Side-chain substitutions in a minibinder against a bacterial tetraphosphatase

The target was bis(5'-nucleosyl)-tetraphosphatase [asymmetrical] from Bacillota.

Target sequence: MKKEKSCGAIIFQWKKDELQFLVLKMQLGHFSFPKGHVEKDETEKETALREIKEETNLEVFIDTNFRKVITYSPFIGILKDVVFFVALYEKGEIIVQKEEVSEAFWLNEKETLNVLTHESDKECFKEALLYIKQHYQKGVNYHVFSN

Starting binder sequence: MSEEEQEELVDLFMEITDSEAKEKLKNLAKEYLEKHASEYDEKAKAYAYALVEYGDAPEFAEAQGVSEEIKREGEEIVLEILRQFKRSGLYKLR

Structure prediction before any mutation:
């Protein structure tokens, strides 16, 4: 059994007093969060930041105190771990990596749950949502927590 | 196919990481699937294409309601594409 690892994040922001989450529509039509493979000598956080920038062009603050691992088999003989953090949107306009991503959307809580293709992503999102609501408030500057 | 050959092809799948090698594999996969279009279930071909294009097809399979049988057919397609890719010399392992 060969091993693979990807890292990404559930990116959130407040817009018009509502929590919104960045969801990708992949070229094959399924909806998921940004993530990608760990490259040589990267930490999980470095991977998530690089993949988010590559796939969406966004700059974010990653909060590694929320960390969820999803494990599955992408191809015969391979076992893959996907590590998800949560990330606060900071700046940038969405520019998707068109080779892999068709579109990206800012969706509210209900819309996100409705469109996510995989049950494991929905489960992860529910946990992330509880964490975000417990640890973040609209309008507070969180740059001091970047460590 | 032998378990040893399958393991070698899985290693090849995991080793194809650079954009040039991926593009060559994608082109071979497109040619193979066009040539053999009538031999496979449509969903199995879509699953195989997703594996080649994105390296990760289970998310696609869940969205399309792909049976375990169709998933296995798609993996067999990719294994054959990888076998042809290895034989072609389009990619040298390092």
């Amino acid at each position: 059994m060969k091993k693979e690892k990807s890292c990404g994040a559930i990116i959130f922001q407040w817009k018009k007093d509502e929590l919104q989450f960045l969801v990708l529509k992949m070229q094959l039509g399924h909806f998921s969060f940004p993530k990608g493979h760990v490259e040589k000598d990267e930490t999980e956080k470095e991977t998530a930041l690089r993949e988010i920038k590559e796939e969406t062009n966004l700059e974010v603050f990653i909060d590694t105190n929320f960390r969820k691992v999803i494990t599955y088999s992408p191809f015969i003989g391979i076992l893959k771990d996907v590590v998800f953090f949560v990330a606060l949107y900071e700046k940038g306009e969405i520019i998707v990596q068109k080779e892999e991503v068709s579109e990206a959307f800012w969706l509210n809580e209900k819309e996100t749950l409705n469109v996510l293709t995989h049950e494991s992503d929905k489960e992860c999102f529910k946990e992330a949502l509880l964490y975000i609501k417990q640890h973040y408030q609209k309008g507070v500057n969180y740059h001091v927590f970047s460590n | 196919m032998s378990e040893e050959e399958q393991e070698e092809l899985v290693d090849l799948f995991m080793e194809i990481t650079d954009s040039e090698a991926k593009e060559k594999l994608k082109n071979l996969a497109k040619e193979y699937l066009e040539k053999h279009a009538s031999e496979y279930d449509e969903k199995a071909k879509a699953y195989a294409y997703a594996l080649v294009e994105y390296g990760d097809a289970p998310e696609f399979a869940e969205a399309q309601g792909v049976s375990e049988e169709i998933k296995r057919e798609g993996e067999e397609i990719v294994l054959e594409i990888l076998r042809q890719f290895k034989r072609s010399g389009l990619y040298k392992l390092r």

All structures and outcomes described here were computed, and none was measured.

The first step applied M14Y/A57F/P58L to the starting design, which served as the reference, meaning the best design so far. The binder's Met14 lay against target Lys2 and Ile78, Ala57 grazed target Pro74, and Pro58 rested on target Tyr72 and Pro74. Predicted affinity turned out much lower. No reliable complex emerged, perhaps because three larger side chains crowded the interface.

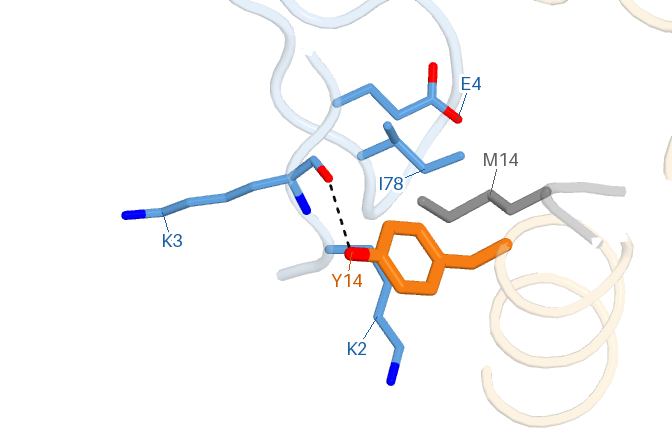
M14Y near target Lys2, Glu4 and Ile78, with the old side chain gray, the new one orange and target residues blue. Here and below, any dashes link polar atoms that lie close in one sampled model; the text follows the consensus of the predictions, so the two can differ.

The second step tried F13Y/D56L. Phe13, in the binder's first helix, touched target Phe75 and Ile78. The binder's loop residue Asp56 hydrogen-bonded to target Tyr72 and formed a salt bridge with target Lys80. Modelled binding worsened, and the binder's placement became uncertain. Leucine can make neither polar interaction, a plausible cost, although the added hydroxyl at position 13 may also have mattered.

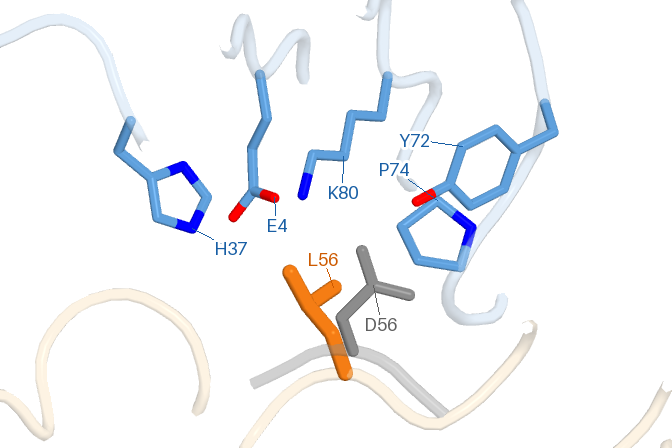
D56L beside target Tyr72, Pro74 and Lys80.

Next came D11Y/Y47W/A50Y. The binder's Asp11 paired with target Lys2, while in its third helix Tyr47 brushed target Pro74 and Ala50 touched target Leu28. The predicted call was sharply reduced binding. There was no dependable pose to inspect, but losing a charge pair and replacing a methyl group with a ring were both possible causes.

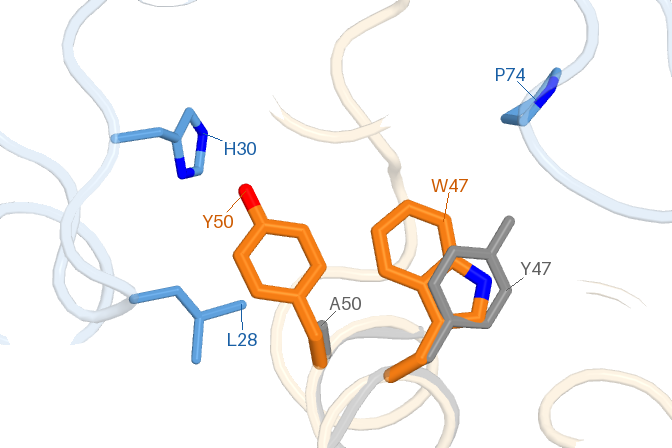
A50Y and Y47W, overlaid on the reference pose, near target Leu28, His30 and Pro74.

L51F/Y54W enlarged two residues of the third helix. Leu51 had contacted target Phe75, and Tyr54 had lain against target Gln27, Leu28 and Glu100. On this prediction, the pair would make binding weaker. The binder could not be placed with confidence, so a poor fit of the bigger rings against these target loops remained a guess.

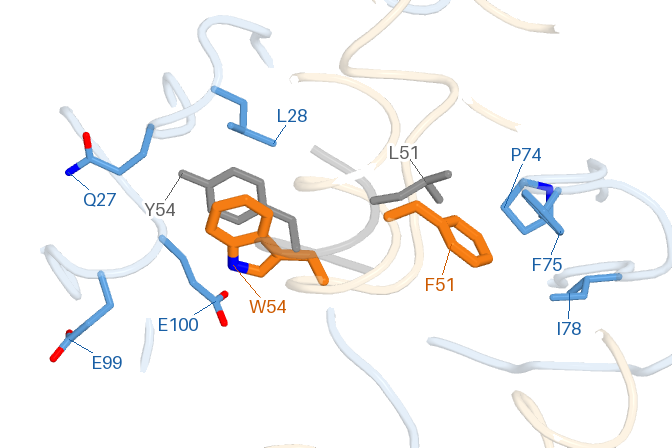
Y54W and L51F with target Gln27, Leu28, Phe75 and Glu100.

F60L/E75I altered the binder's fourth and fifth helices. Phe60 had touched target Leu28, while Glu75 had lain along target Phe75 and Ile76 and hydrogen-bonded to the Ile76 backbone. With these substitutions, the complex was expected to be far less stable. No trustworthy arrangement was found. An isoleucine side chain cannot make that bond, and leucine may have covered Leu28 less well than the ring.

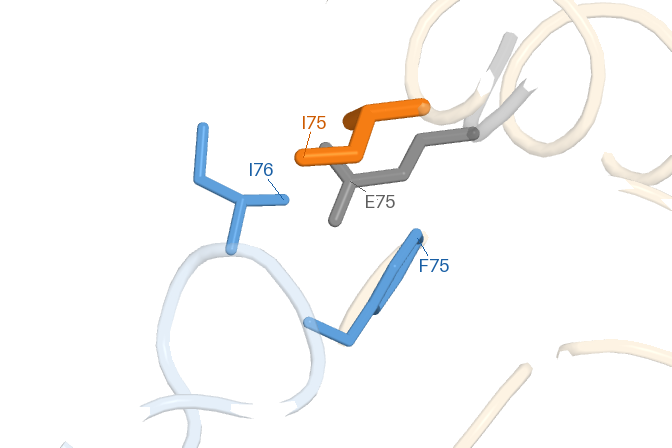
E75I next to target Phe75 and Ile76.

The sixth step, Y54R/V78Y, replaced the binder tyrosine facing target Gln27, Leu28 and Glu100, together with a fifth-helix valine touching target Phe75. Against the reference, the computed binding outcome was a loss. Arginine could in principle pair with Glu100, but the model was too uncertain to show this, and tyrosine may have been too large for the valine's place.

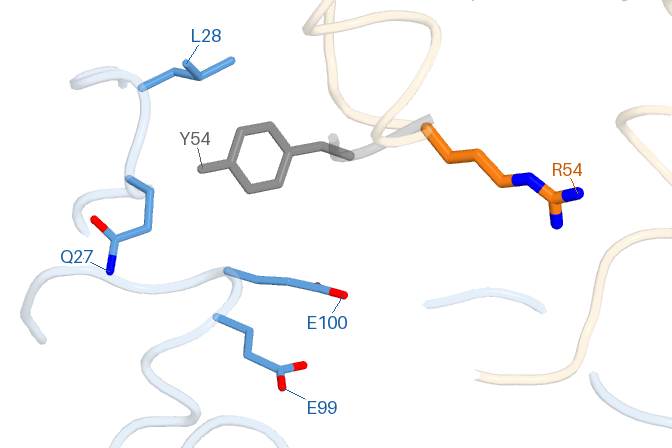
Y54R, overlaid on the reference pose, with target Gln27, Leu28, Glu99 and Glu100.

K43I/A63Y followed. Lys43, in the binder's third helix, had no lasting contact with the target, and Ala63, in the fourth, touched target Thr117. Predicted affinity turned out higher, and both substitutions were carried into a new reference. Tyr63 still rested on Thr117, while Ile43 made no consistent contact. The ring probably covered more target surface than alanine had, though an indirect contribution from Ile43 could not be excluded.

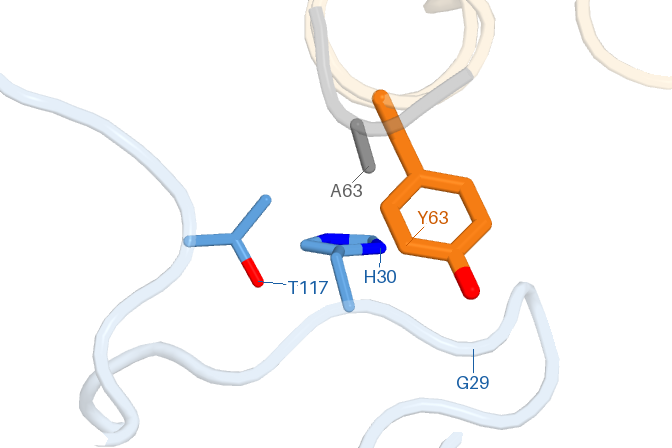
A63Y with target Gly29, His30 and Thr117.

A50V/Y63F enlarged the binder's Ala50, now only grazing target Leu28, and removed the hydroxyl from the ring on target Thr117. Modelled binding worsened greatly, leaving no credible pose. The hydroxyl may have mattered, or position 50 may have had little spare room, which would also fit the earlier result with tyrosine there.

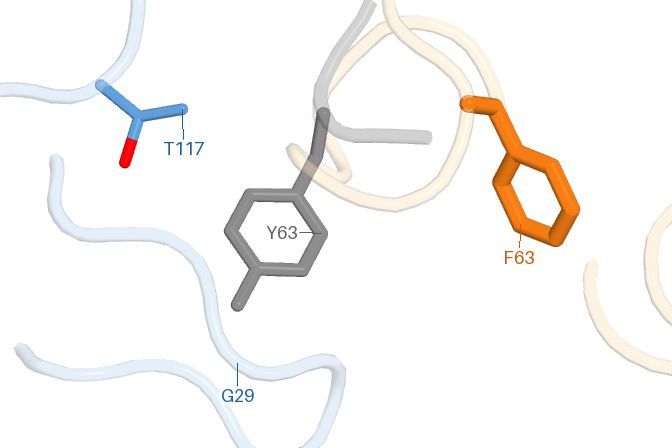
Y63F, overlaid on the reference pose, near target Gly29 and Thr117.

The ninth step was Q6K/M14Q/K45L. The binder's Gln6 touched target Ile76, Met14 lay against target Lys2, Glu4 and Ile78, and Lys45 had no regular target partner. The predicted call was reduced binding. Gln14 kept the methionine's neighbours and added a hydrogen bond to the backbone of target Lys3, while Leu45 stayed out of steady contact. Lys6 scarcely reached Ile76, although binder Val10 gained contact with it. Looser packing at position 6 may have contributed, but the contacts did not settle the cause.

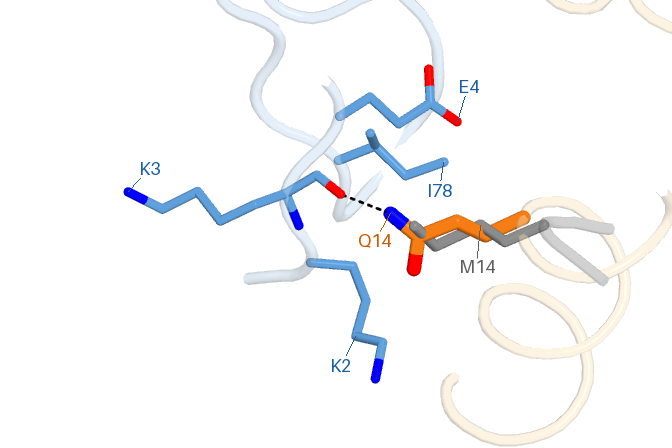
M14Q among target Lys2, Lys3, Glu4 and Ile78.

F13H/A57E/E59L changed the binder ring on target Phe75 and Ile78, the alanine skimming target Pro74, and Glu59 of the fourth helix. That glutamate touched target His118, hydrogen-bonded to target His30 and paired with target Lys35, though it also sat near the like-charged target Asp121. On this prediction, the set would make binding much weaker. The binder shifted, and Glu57 took over the salt bridge to Lys35 and contact with His30. Leu59 held no steady contact, His13 kept only Phe75, and binder Asp56 exchanged its contacts with target Tyr72 for a backbone hydrogen bond while approaching the negative target Glu4. Relocating the acid may have pulled the interface out of register.

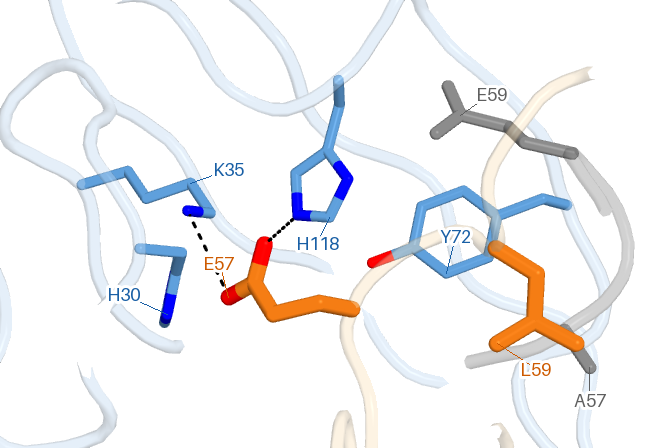
E59L and A57E with target His30, Lys35, Tyr72 and His118, the old binder overlaid on the new pose.

D11W/M14K/E62Q replaced the binder aspartate paired with target Lys2, the methionine on target Lys2, Glu4 and Ile78, and a glutamate hydrogen-bonded to target His118. With these in place, the complex was expected to be less stable. Lys14 gained a salt bridge to Glu4 and Gln62 preserved the bond to His118, but Trp11 merely leaned on Lys2, and binder Phe13 lost target Ile78. The new charge pair apparently did not repay those losses.

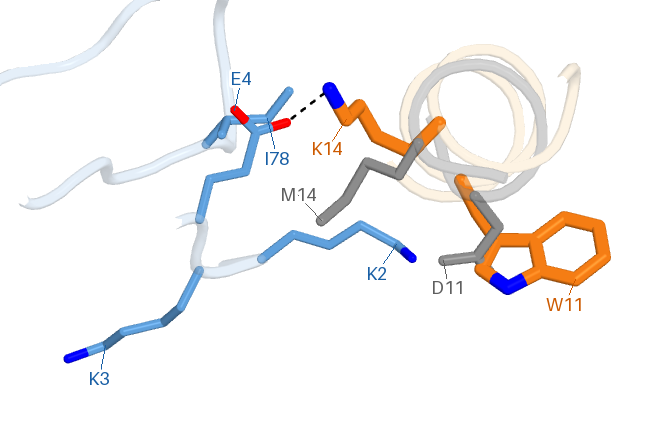
M14K and D11W near target Lys2, Glu4 and Ile78.

The twelfth step, E59Y/E75L, exchanged two binder glutamates, one engaging target His30 and Lys35 and the other bonded to the backbone of target Ile76. Relative to the reference, the computed binding outcome was a large loss. The pose was unresolved, but removing two carboxylates with specific polar partners offered a likely explanation.

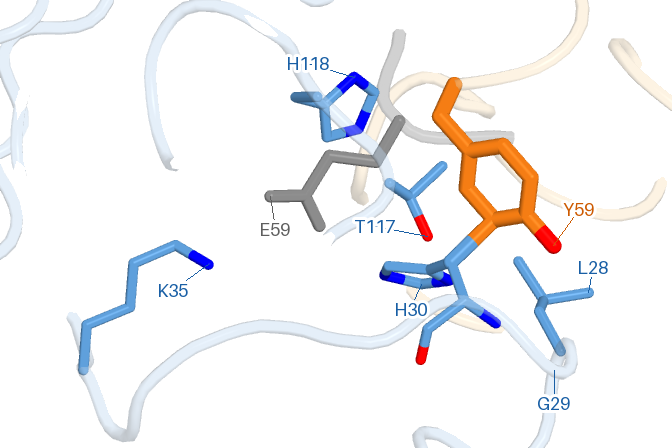
E59Y with target His30, Lys35, Thr117 and His118.

In G55E/Y63N/E75L, the affected binder residues were a loop glycine just reaching target Pro74, the tyrosine on target Thr117, and again the glutamate beside target Phe75 and Ile76. Predicted affinity turned out far lower, with no convincing placement. The loop may have needed glycine's flexibility, but the lost ring and the lost bond to the target backbone were equally reasonable suspects.

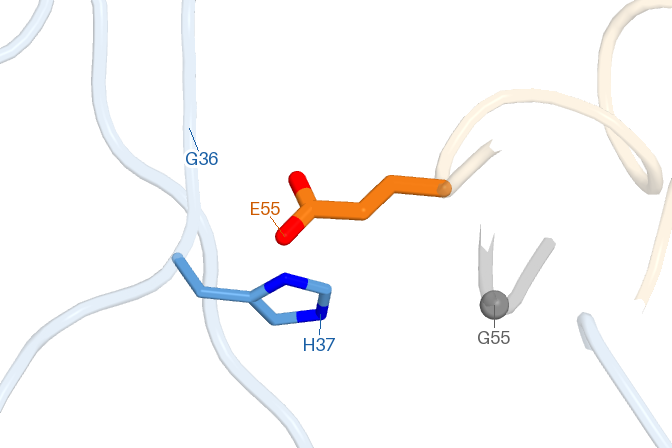
G55E, overlaid on the reference pose, near target Gly36 and His37.

M14Q/P58A/R87E revisited the binder methionine on target Lys2, Glu4 and Ile78 and the proline on target Tyr72 and Pro74. Arg87, in the fifth helix, had no persistent target contact. Modelled binding improved, and all three substitutions joined the reference. Gln14 hydrogen-bonded to Glu4 while still touching Lys2 and Ile78, Ala58 retained only Tyr72, and Glu87 found no steady partner. Elsewhere, binder Glu59 gained a hydrogen bond to target Ser32, Tyr54 met target Glu100, and Glu62 met target Thr117. Alanine may have let the fourth helix settle more closely. Since M14Q had also appeared in a losing combination, it could not be credited alone.

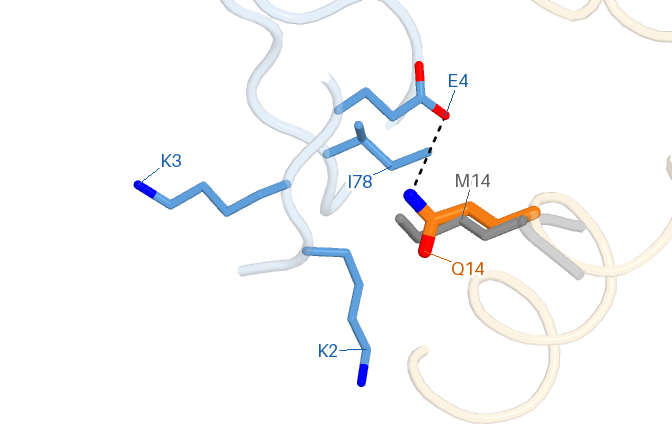
M14Q beside target Lys2, Lys3, Glu4 and Ile78.

F13Y/E75Y put tyrosine in place of the binder ring on target Phe75 and Ile78, and of the glutamate bonded to the backbone of target Ile76. The predicted call was greatly reduced binding. Both tyrosines kept their predecessors' packing partners, but the backbone bond disappeared. Binder Glu59 also lost its bond to target Ser32, and binder Leu82 lost target Phe75. Packing at position 75 seemed a poor substitute for the hydrogen bond, though Tyr13 may have shared the cost.

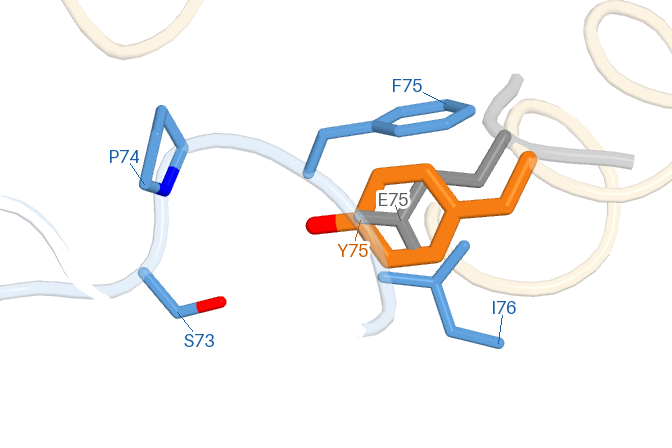
E75Y with target Ser73, Pro74, Phe75 and Ile76.

The best design overall came from the fourteenth step and carried M14Q/K43I/P58A/A63Y/R87E. Its predicted binding was far better than that of the starting design, and its interface was modelled with moderate confidence.

Final binder sequence: MSEEEQEELVDLFQEITDSEAKEKLKNLAKEYLEKHASEYDEIAKAYAYALVEYGDAAEFAEYQGVSEEIKREGEEIVLEILRQFKESGLYKLR

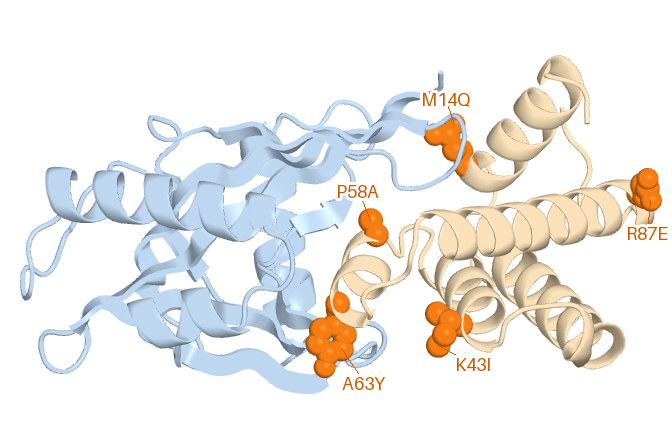
The final complex, with the target pale blue, the binder pale orange and side chains that differ from the start as orange spheres.

The predictions favored a hydrophobic cradle for target Phe75, built from binder Phe13, Leu51, Val78, Leu79 and Leu82, with Gln6 and Val10 covering the nearby target Ile76 and Ile78. They also favored aromatic rings at binder positions 54 and 60 against target Leu28, and tyrosine at 63, which in the final model lay on target Gly29, His30 and Thr117.

Around that packing, the preferred designs kept acidic binder side chains with defined partners: Asp11 with target Lys2, Asp56 with target Tyr72 and Lys80, Glu59 with target Lys35, Glu62 with target His118, and Glu75 with the backbone of target Ile76. Glutamine at 14 and a small alanine at 58 were favored in combination. Every step changed several residues, so rules for single positions remained inferences. Within that limit, the predictions argued against hydrophobic or aromatic replacements for these acids, especially Glu59 and Glu75, against more polar rings at binder position 13, and against extra bulk at 50, 51, 57 and 78.